# A helical minibinder against a glyoxalase-family enzyme

The target was a catechol 2,3-dioxygenase-like enzyme of the lactoylglutathione lyase family, from Thermoactinomycetaceae.

Target sequence: MQLVEQHLVVSDLKRSTDFYEKKLGFTLGYDTGNNILFYWLDPEHQSMLGLWQQGSAGNGPDSSGPDTSQIIRQHLAFQLPLPQFHETVQRLKEDGLQITDFFGNETEEGSVHPWMPIVSVYFPDPDGHVLELLSFLPEQPRPDWPAMSYSEWQQRIADKG

Its site comprised an aromatic patch (F102, F103, H113, W115 and Y122), the acidic E132 and a loop from P143 to A147. A 63-residue minibinder faced it with helices 2 and 3.

Starting binder: GLIEKIKEQIEKFKDNPPIYEAAQEMFDQIMEKVEETGDEDKAESVLIILLDKLKQLYIFTNQ

Computed backbone of the complex, before any changes:
């Protein structure tokens, strides 16, 4: 079972379009004409992110989309292969995004959640939705290790030999 | 509040001391950051992420 569709409510669709297209590089897949846009999340065009203008009626009174009367903060995580994760983080920082680690500190490398394990970074969209970029790491899970910087993870793994 | 929910989530690990200690260490580090910042929105965001990941940690360790 694979998730192929997720939706966000946004306060200003134009502003969010500029963010998701120009900053994140997402490609518009479908414009409903009703202030709802769908973006491709993968190169195979199998999954989509829907952006819904706050106050839009969606597909009518019994819409299957989110309640657009208010914006409720969501958390979305996007997975990338490790080389692309590092390249993307660098590009987003160069484009002026404030990229933070698990502890809320600005980062260039991300932090590791050892219980997965993953390396990840966080940044908000224009409405404060929490976006996370992550990559799975090849080592064994360490749920008894706290979150740490990617450099600390690499050092600790190397020390274990 | 949010801090109370985090403490409740951490207490779920009390029967696994190494994981409990790691969870407490993450909480202590985040609370230091929260106390340093004057920005309530940033503090809330960090605490929400901590709570989410502590729930994820619990799921991964109690299957």
């Amino acid at each position: 079972m694979q998730l192929v569709e997720q939706h966000l409510v946004v306060s200003d669709l134009k502003r969010s379009t500029d963010f998701y297209e120009k900053k994140l590089g997402f490609t518009l897949g479908y414009d409903t004409g009703n202030n709802i846009l769908f973006y491709w999340l993968d190169p195979e065009h199998q999954s989509m992110l829907g952006l819904w203008q706050q106050g839009s009626a969606g597909n009518g009174p019994d819409s299957s989309g989110p309640d657009t009367s208010q914006i409720i903060r969501q958390h979305l995580a996007f997975q990338l292969p490790l080389p692309q994760f590092h390249e993307t983080v660098q590009r987003l920082k160069e484009d002026g995004l404030q990229i933070t680690d698990f502890f809320g500190n600005e980062t260039e490398e991300g932090s590791v959640h050892p219980w997965m394990p993953i390396v990840s970074v966080y940044f908000p969209d224009p409405d404060g939705h929490v976006l996370e970029l992550l990559s799975f790491l090849p080592e064994q899970p360490r749920p008894d290790w706290p979150a740490m910087s990617y450099s600390e993870w690499q050092q600790r793994i190397a020390d274990k030999g | 509040g949010l801090i109370e929910k985090i403490k409740e989530q951490i207490e779920k690990f009390k029967d696994n001391p190494p994981i409990y200690e790691a969870a407490q260490e993450m909480f202590d580090q985040i609370m230091e950051k929260v106390e340093e910042t004057g920005d309530e929105d940033k503090a809330e965001s960090v605490l929400i992420i901590l709570l989410d990941k502590l729930k994820q940690l619990y799921i991964f360790t109690n299957q």

All structures, and all gains, losses and neutral effects on binding, were computational estimates rather than measurements. Each step mutated the best design so far, termed the reference, and was compared with it.

## Helices 2 and 3 along the site

With A22K, Q29N and E44R in step 1, predicted binding came out far weaker than for the starting design. No reliable complex emerged. Binder A22 had rested against target D144, W145 and P146, where lysine may have lacked room, although the mutations could not be separated.

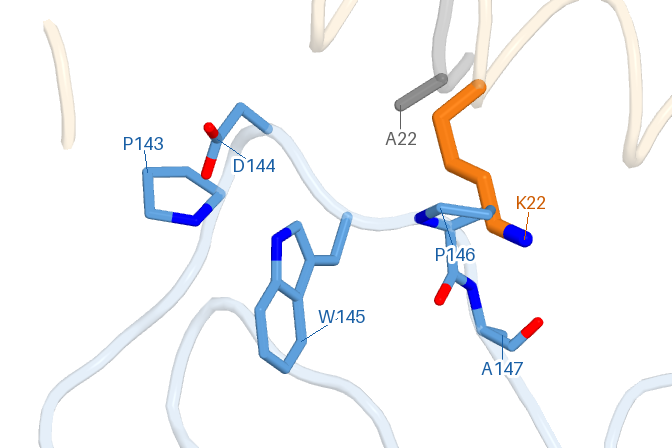
A22K, overlaid on the earlier pose beside target P143 to A147, with the old side chain gray, the new one orange and target residues blue. These views use one predicted model apiece and draw its polar contacts as dashes; a bond that most other predictions lack is treated as absent in the text.

The binder bearing E25D, E44K and L57F (step 2) was predicted to underperform the reference by far. Its position was again unresolved. Binder E25 had touched target P146, and L57 had lain against target W115 and P143, a fit that a rigid ring might have disturbed.

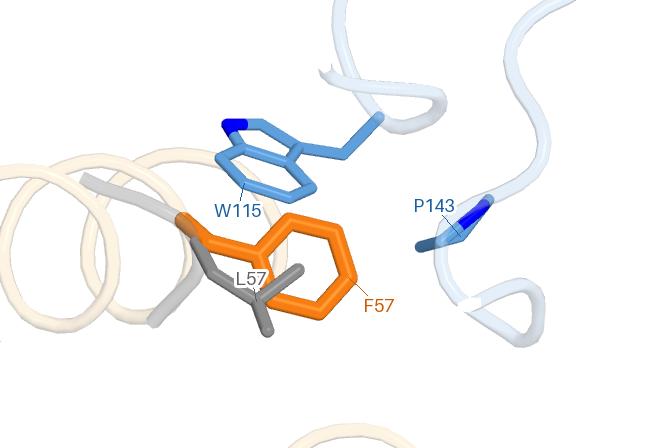
L57F, overlaid on the earlier pose, with target W115 and P143.

Applied to the reference in step 3, V46L and I48M favored predicted binding, and both were retained. Binder L46 still met target F103. Whereas I48 had only grazed target R73, the longer, flexible methionine lay against both R73 and V130. Binder D41 also gained a salt bridge to R73, suggesting closer engagement of helix 3.

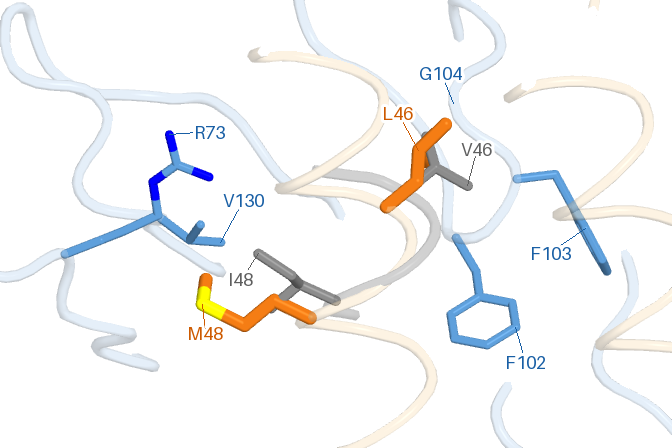
V46L and I48M with target R73, F102, F103, G104 and V130.

In the Q29R variant (step 4), the binder's modelled hold was stronger, and the mutation was carried forward. Glutamine and arginine both contacted target F103, so the contacts did not explain the gain. A cation–π interaction with the ring was one possibility.

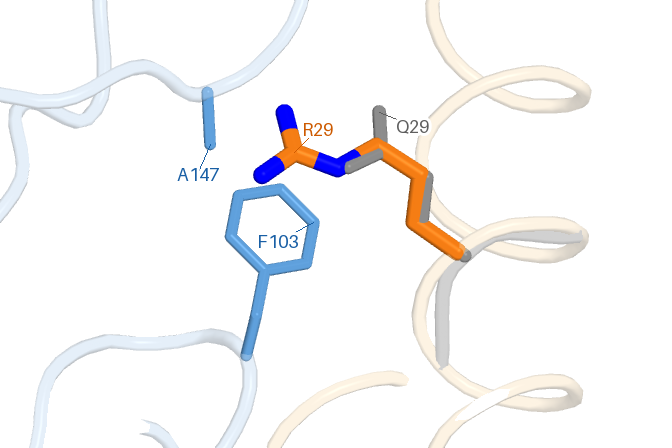
Q29R with target F103 and A147.

## The aromatic patch and its margins

Once M26L, S45F and K53E were introduced in step 5, the design became a much weaker binder in the prediction. It had no dependable placement. Binder M26 had spanned the aromatic patch and loop, and S45 had hydrogen-bonded to target R73. Binder K53 had lain among target F102, H113 and W115 while pairing with E132, which a glutamate would be expected to repel.

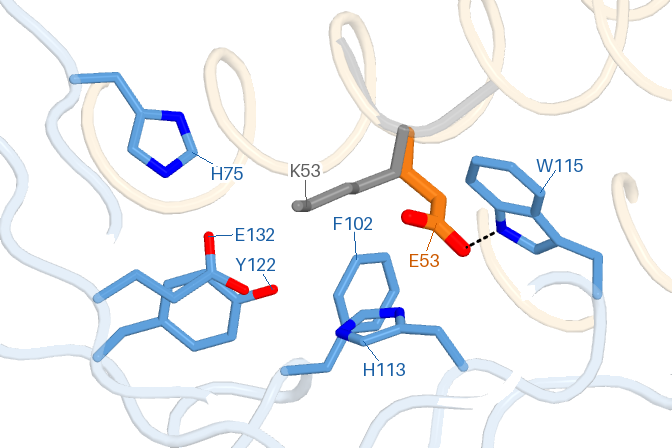
K53E with target H75, F102, H113, W115, Y122 and E132.

With A22K, I30A and F60R in step 6, computed binding was far weaker than for the reference. No credible complex was obtained. Besides placing lysine against the loop again, the mutations removed hydrophobic groups that had covered target F102 and F103 (binder I30) and target W115 and M116 (binder F60).

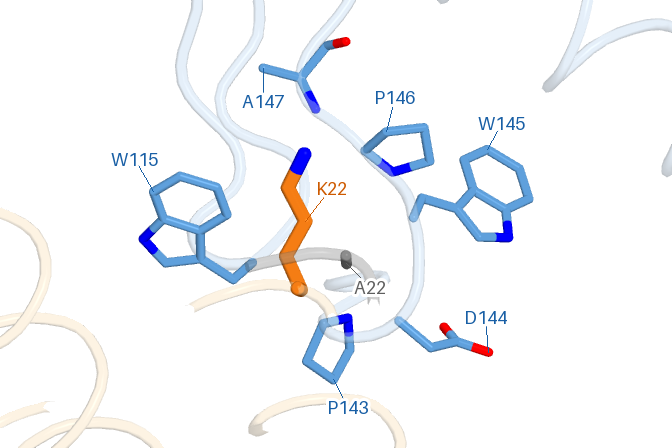
A22K with target W115 and P143 to A147.

The binder bearing I10V, I19V and I49V (step 7) outperformed the reference in the prediction and replaced it. Binder position 10 made no steady target contact, and V19 kept target P143 but lost D144. Binder V49 retained target F102, Y122 and V130 and added H75, as did neighboring M48. The smaller side chain may have let helix 3 settle closer, though it was never tested alone.

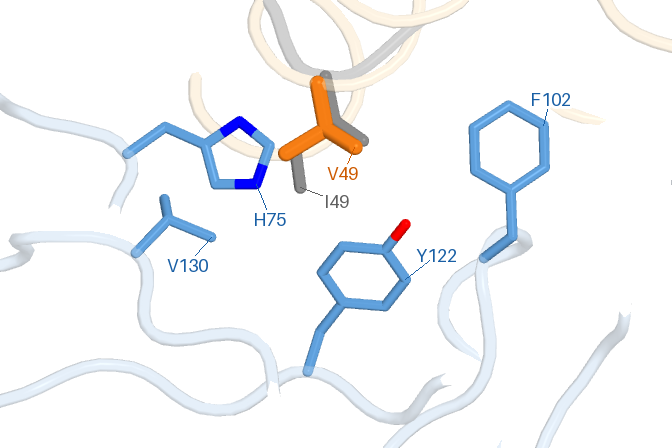
I49V with target H75, F102, Y122 and V130.

Applied in step 8, E40P was predicted to be roughly binding-neutral and was not kept. Neither residue at this helix 3 position had lasting contact with the target.

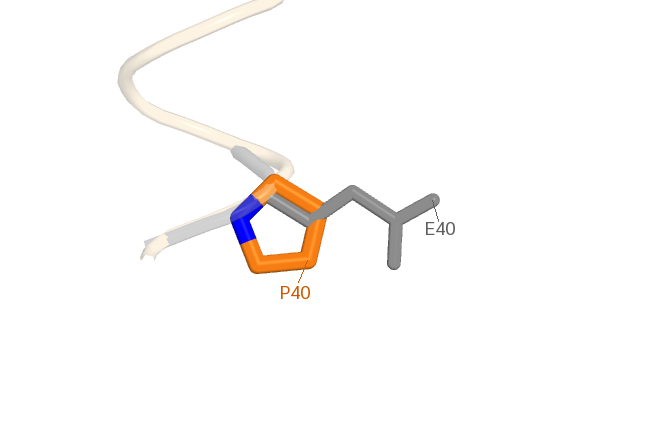
E40P, with no target residue near enough to be drawn.

In the M26R, R29H and K53R variant (step 9), the predicted hold was much weaker. The binding geometry was left uncertain. Arginine preserved the charge at binder position 53 but might have fitted poorly among the target's rings. Alternatively, a charge at position 26, where methionine had met target F102, F103 and W115, may have been costly.

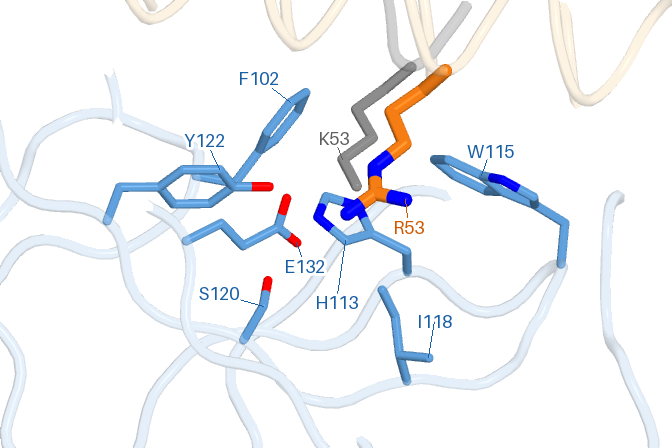
K53R, overlaid on the earlier pose, with target F102, H113, W115, Y122 and E132.

Once P18R, A22L and R29F were introduced in step 10, the design became a far weaker predicted binder. It could not be placed reliably. Binder P18 had only brushed target D144, and R29 had contacted target F103. Enlarging A22 beside target W145 and P146 again suggested crowding, without establishing it.

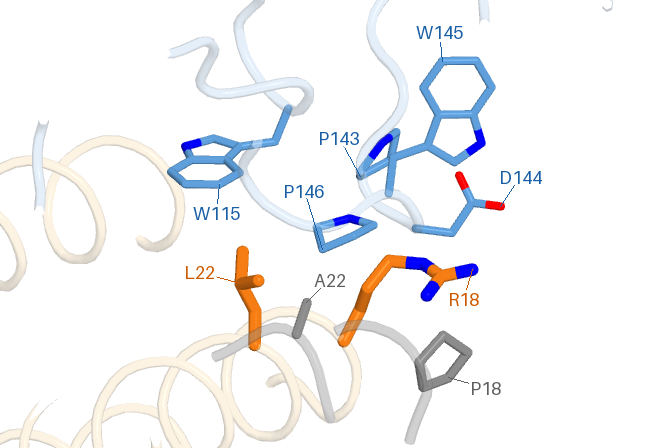
A22L and P18R with target W115 and P143 to P146.

## Contacts with the loop backbones

With M26N, I59A and F60I in step 11, predicted binding came out stronger, and this variant became the reference. Binder N26 gave up target F103 and W115, kept F102 and P146, and hydrogen-bonded to the A147 backbone, a natural partner for an amide. Position 59 made no steady contact, while I60 only skimmed the target W115 and M116 that phenylalanine had covered. The gain could not be assigned to one mutation.

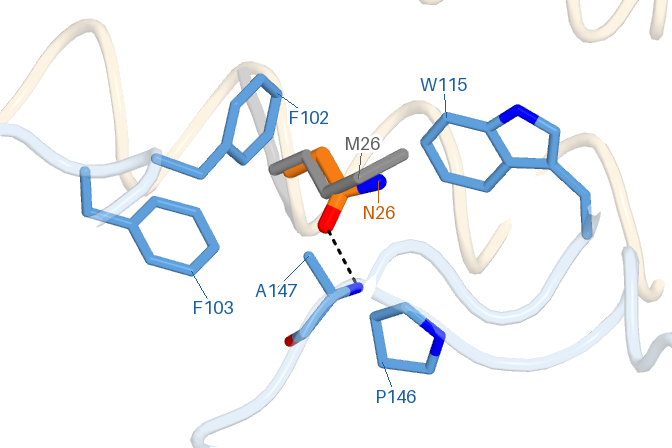
M26N with target F102, F103, W115, P146 and A147.

The binder bearing R29G, K42S and L46F (step 12) fell far below the reference in predicted binding. Glycine hardly reached target F103, and serine lost the hydrogen bond from binder K42 to the target G104 backbone. Binder F46 leaned on G104, while the contacts of binder D41 and E44 with target R73 disappeared, suggesting that helix 3 had shifted.

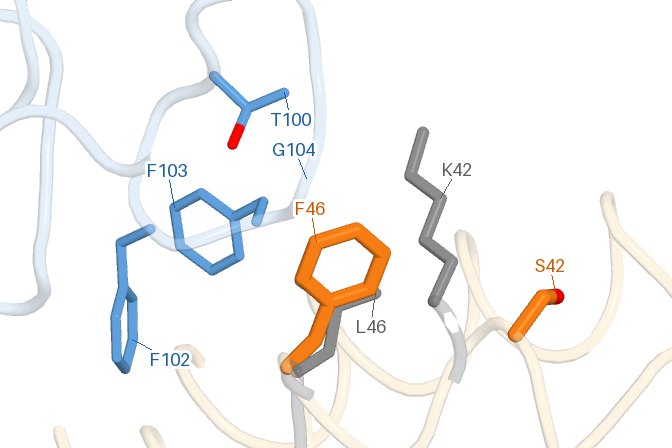
L46F and K42S with target T100, F102, F103 and G104.

Applied in step 13, V10I, N26M and E40P left computed binding about unchanged and were not adopted. Binder positions 10 and 40 remained without steady target contacts. Methionine recovered target F103 and W115 at the expense of the A147 hydrogen bond. Position 26 thus appeared to accept either chemistry, which cautioned against crediting asparagine for step 11.

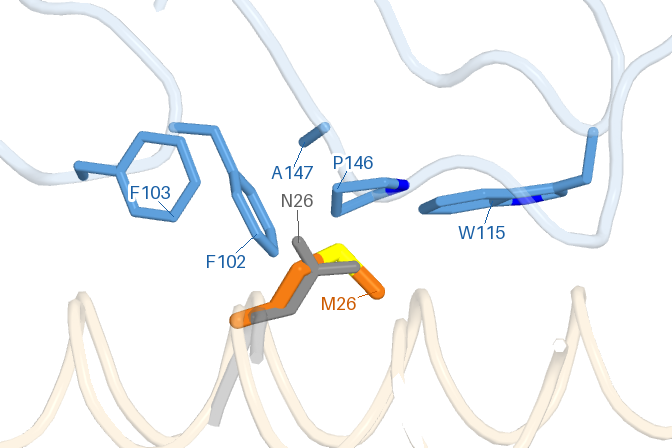
N26M with target F102, F103, W115, P146 and A147.

In the R29M, K53Q and L57Y variant (step 14), the modelled hold was weaker. Binder M29 still touched target F103, and Y57 added a hydrogen bond to the target P143 backbone. Binder Q53 kept its aromatic neighbors but lost the salt bridge to target E132, and Q56 lost its hydrogen bond to target W115. These losses plausibly outweighed the new bond.

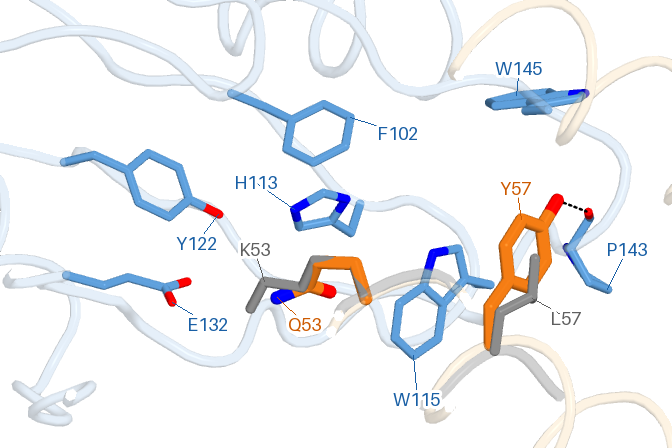
K53Q and L57Y with target F102, H113, W115, Y122, E132 and P143.

Once I30L, K42Y and L57Y were introduced in step 15, predicted binding weakened greatly. Binder L30 kept target F102 and F103, and Y57 again bonded to target P143. Binder Y42 left target G104 to contact T100 and Y122 to P124, forming new hydrogen bonds. However, binder D41 and E44 lost target R73, and binder N26 lost target F102, so the new contacts may have displaced more useful ones.

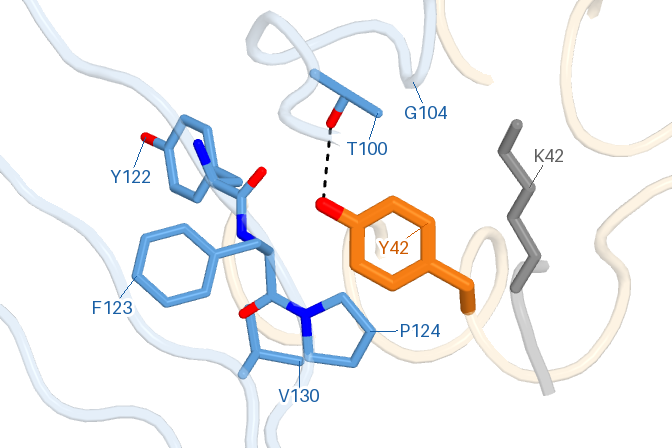
K42Y with target T100, G104, Y122, F123, P124 and V130.

## The E132 region and the P143 loop

With K53P alone in step 16, computed binding came out far weaker. Proline still touched target F102 and W115 but lost H113 and the E132 salt bridge. Binder K42 also released target G104, and binder M48 released target H75. Because proline disrupts helices, distortion probably compounded the loss of charge.

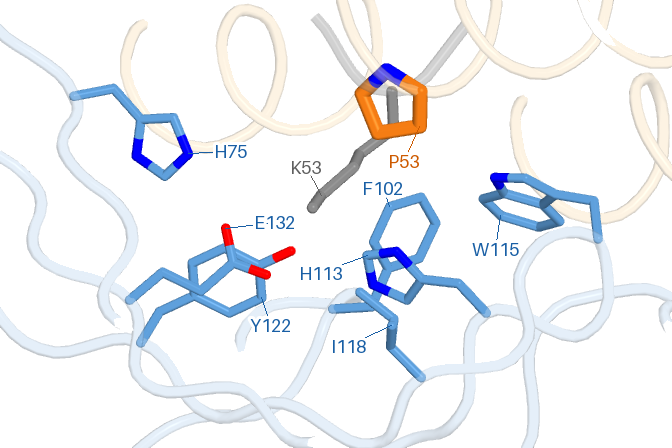
K53P with target H75, F102, H113, W115, Y122 and E132.

The binder bearing A22V and K42L (step 17) was predicted to underperform the reference. Valine kept alanine's contacts with target D144 to P146, but leucine could not hydrogen-bond to target G104. Binder N26 lost target P146, binder L50 lost target F102 and binder K53 lost target W115, consistent with a looser fit caused by either mutation.

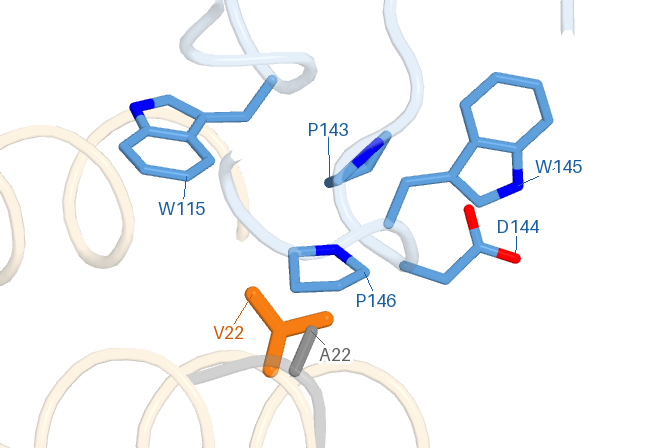
A22V with target W115 and P143 to P146.

Applied in step 18, V19W and E25H disfavored predicted binding. Tryptophan reached target D144 as well as P143, and histidine stayed against target P146. Binder I30 lost target F102, hinting that added bulk had shifted helix 2, although the contacts gave no firm explanation.

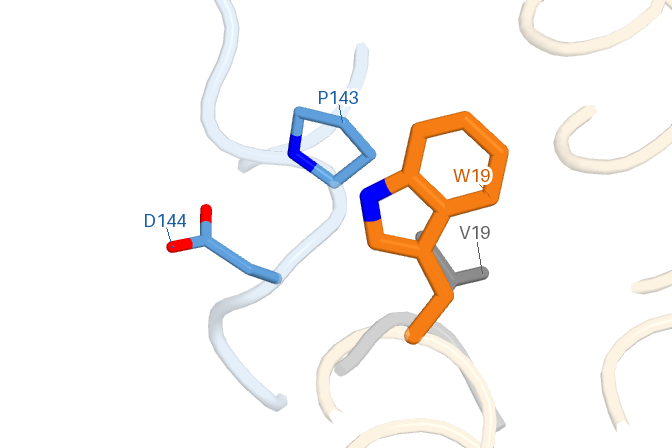
V19W with target P143 and D144.

## Requirements of the site

The best design came from step 11 and was predicted to bind far better than the start, with a confidently modelled interface. It carried I10V, I19V, M26N, Q29R, V46L, I48M, I49V, I59A and F60I.

Final binder: GLIEKIKEQVEKFKDNPPVYEAAQENFDRIMEKVEETGDEDKAESLLMVLLDKLKQLYAITNQ

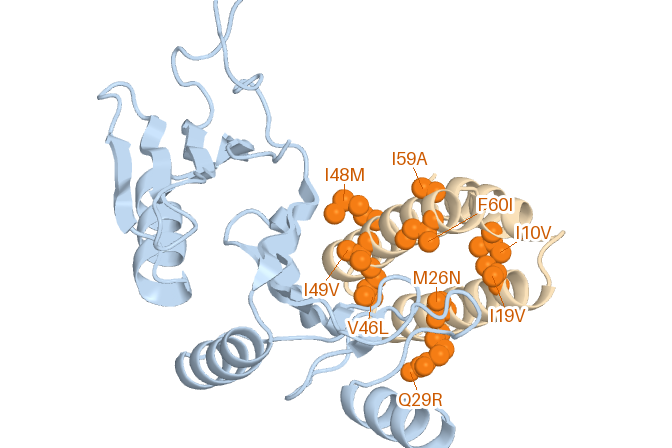
The final complex, with the target pale blue, the binder pale orange and side chains differing from the start as orange spheres.

The predictions favored aliphatic side chains on the target's aromatic patch and its edges, at binder I30, M48, V49, L50 and L57. Lysine at binder position 53 appeared central, lying among the target's rings and pairing with E132. Around this core, the favored design placed R29 against target F103, D41 and E44 opposite target R73, K42 at the target G104 backbone and Q56 at target W115. Along the target's P143 loop, it had small residues at binder positions 19 and 22, and asparagine at 26, where methionine also appeared acceptable.

The predictions argued against enlarging binder A22, replacing K42 or K53, or placing aromatic rings at position 57. Except for K53P, these cautions rested on combined mutations. Additional contacts did not reliably improve predicted binding when established ones were lost.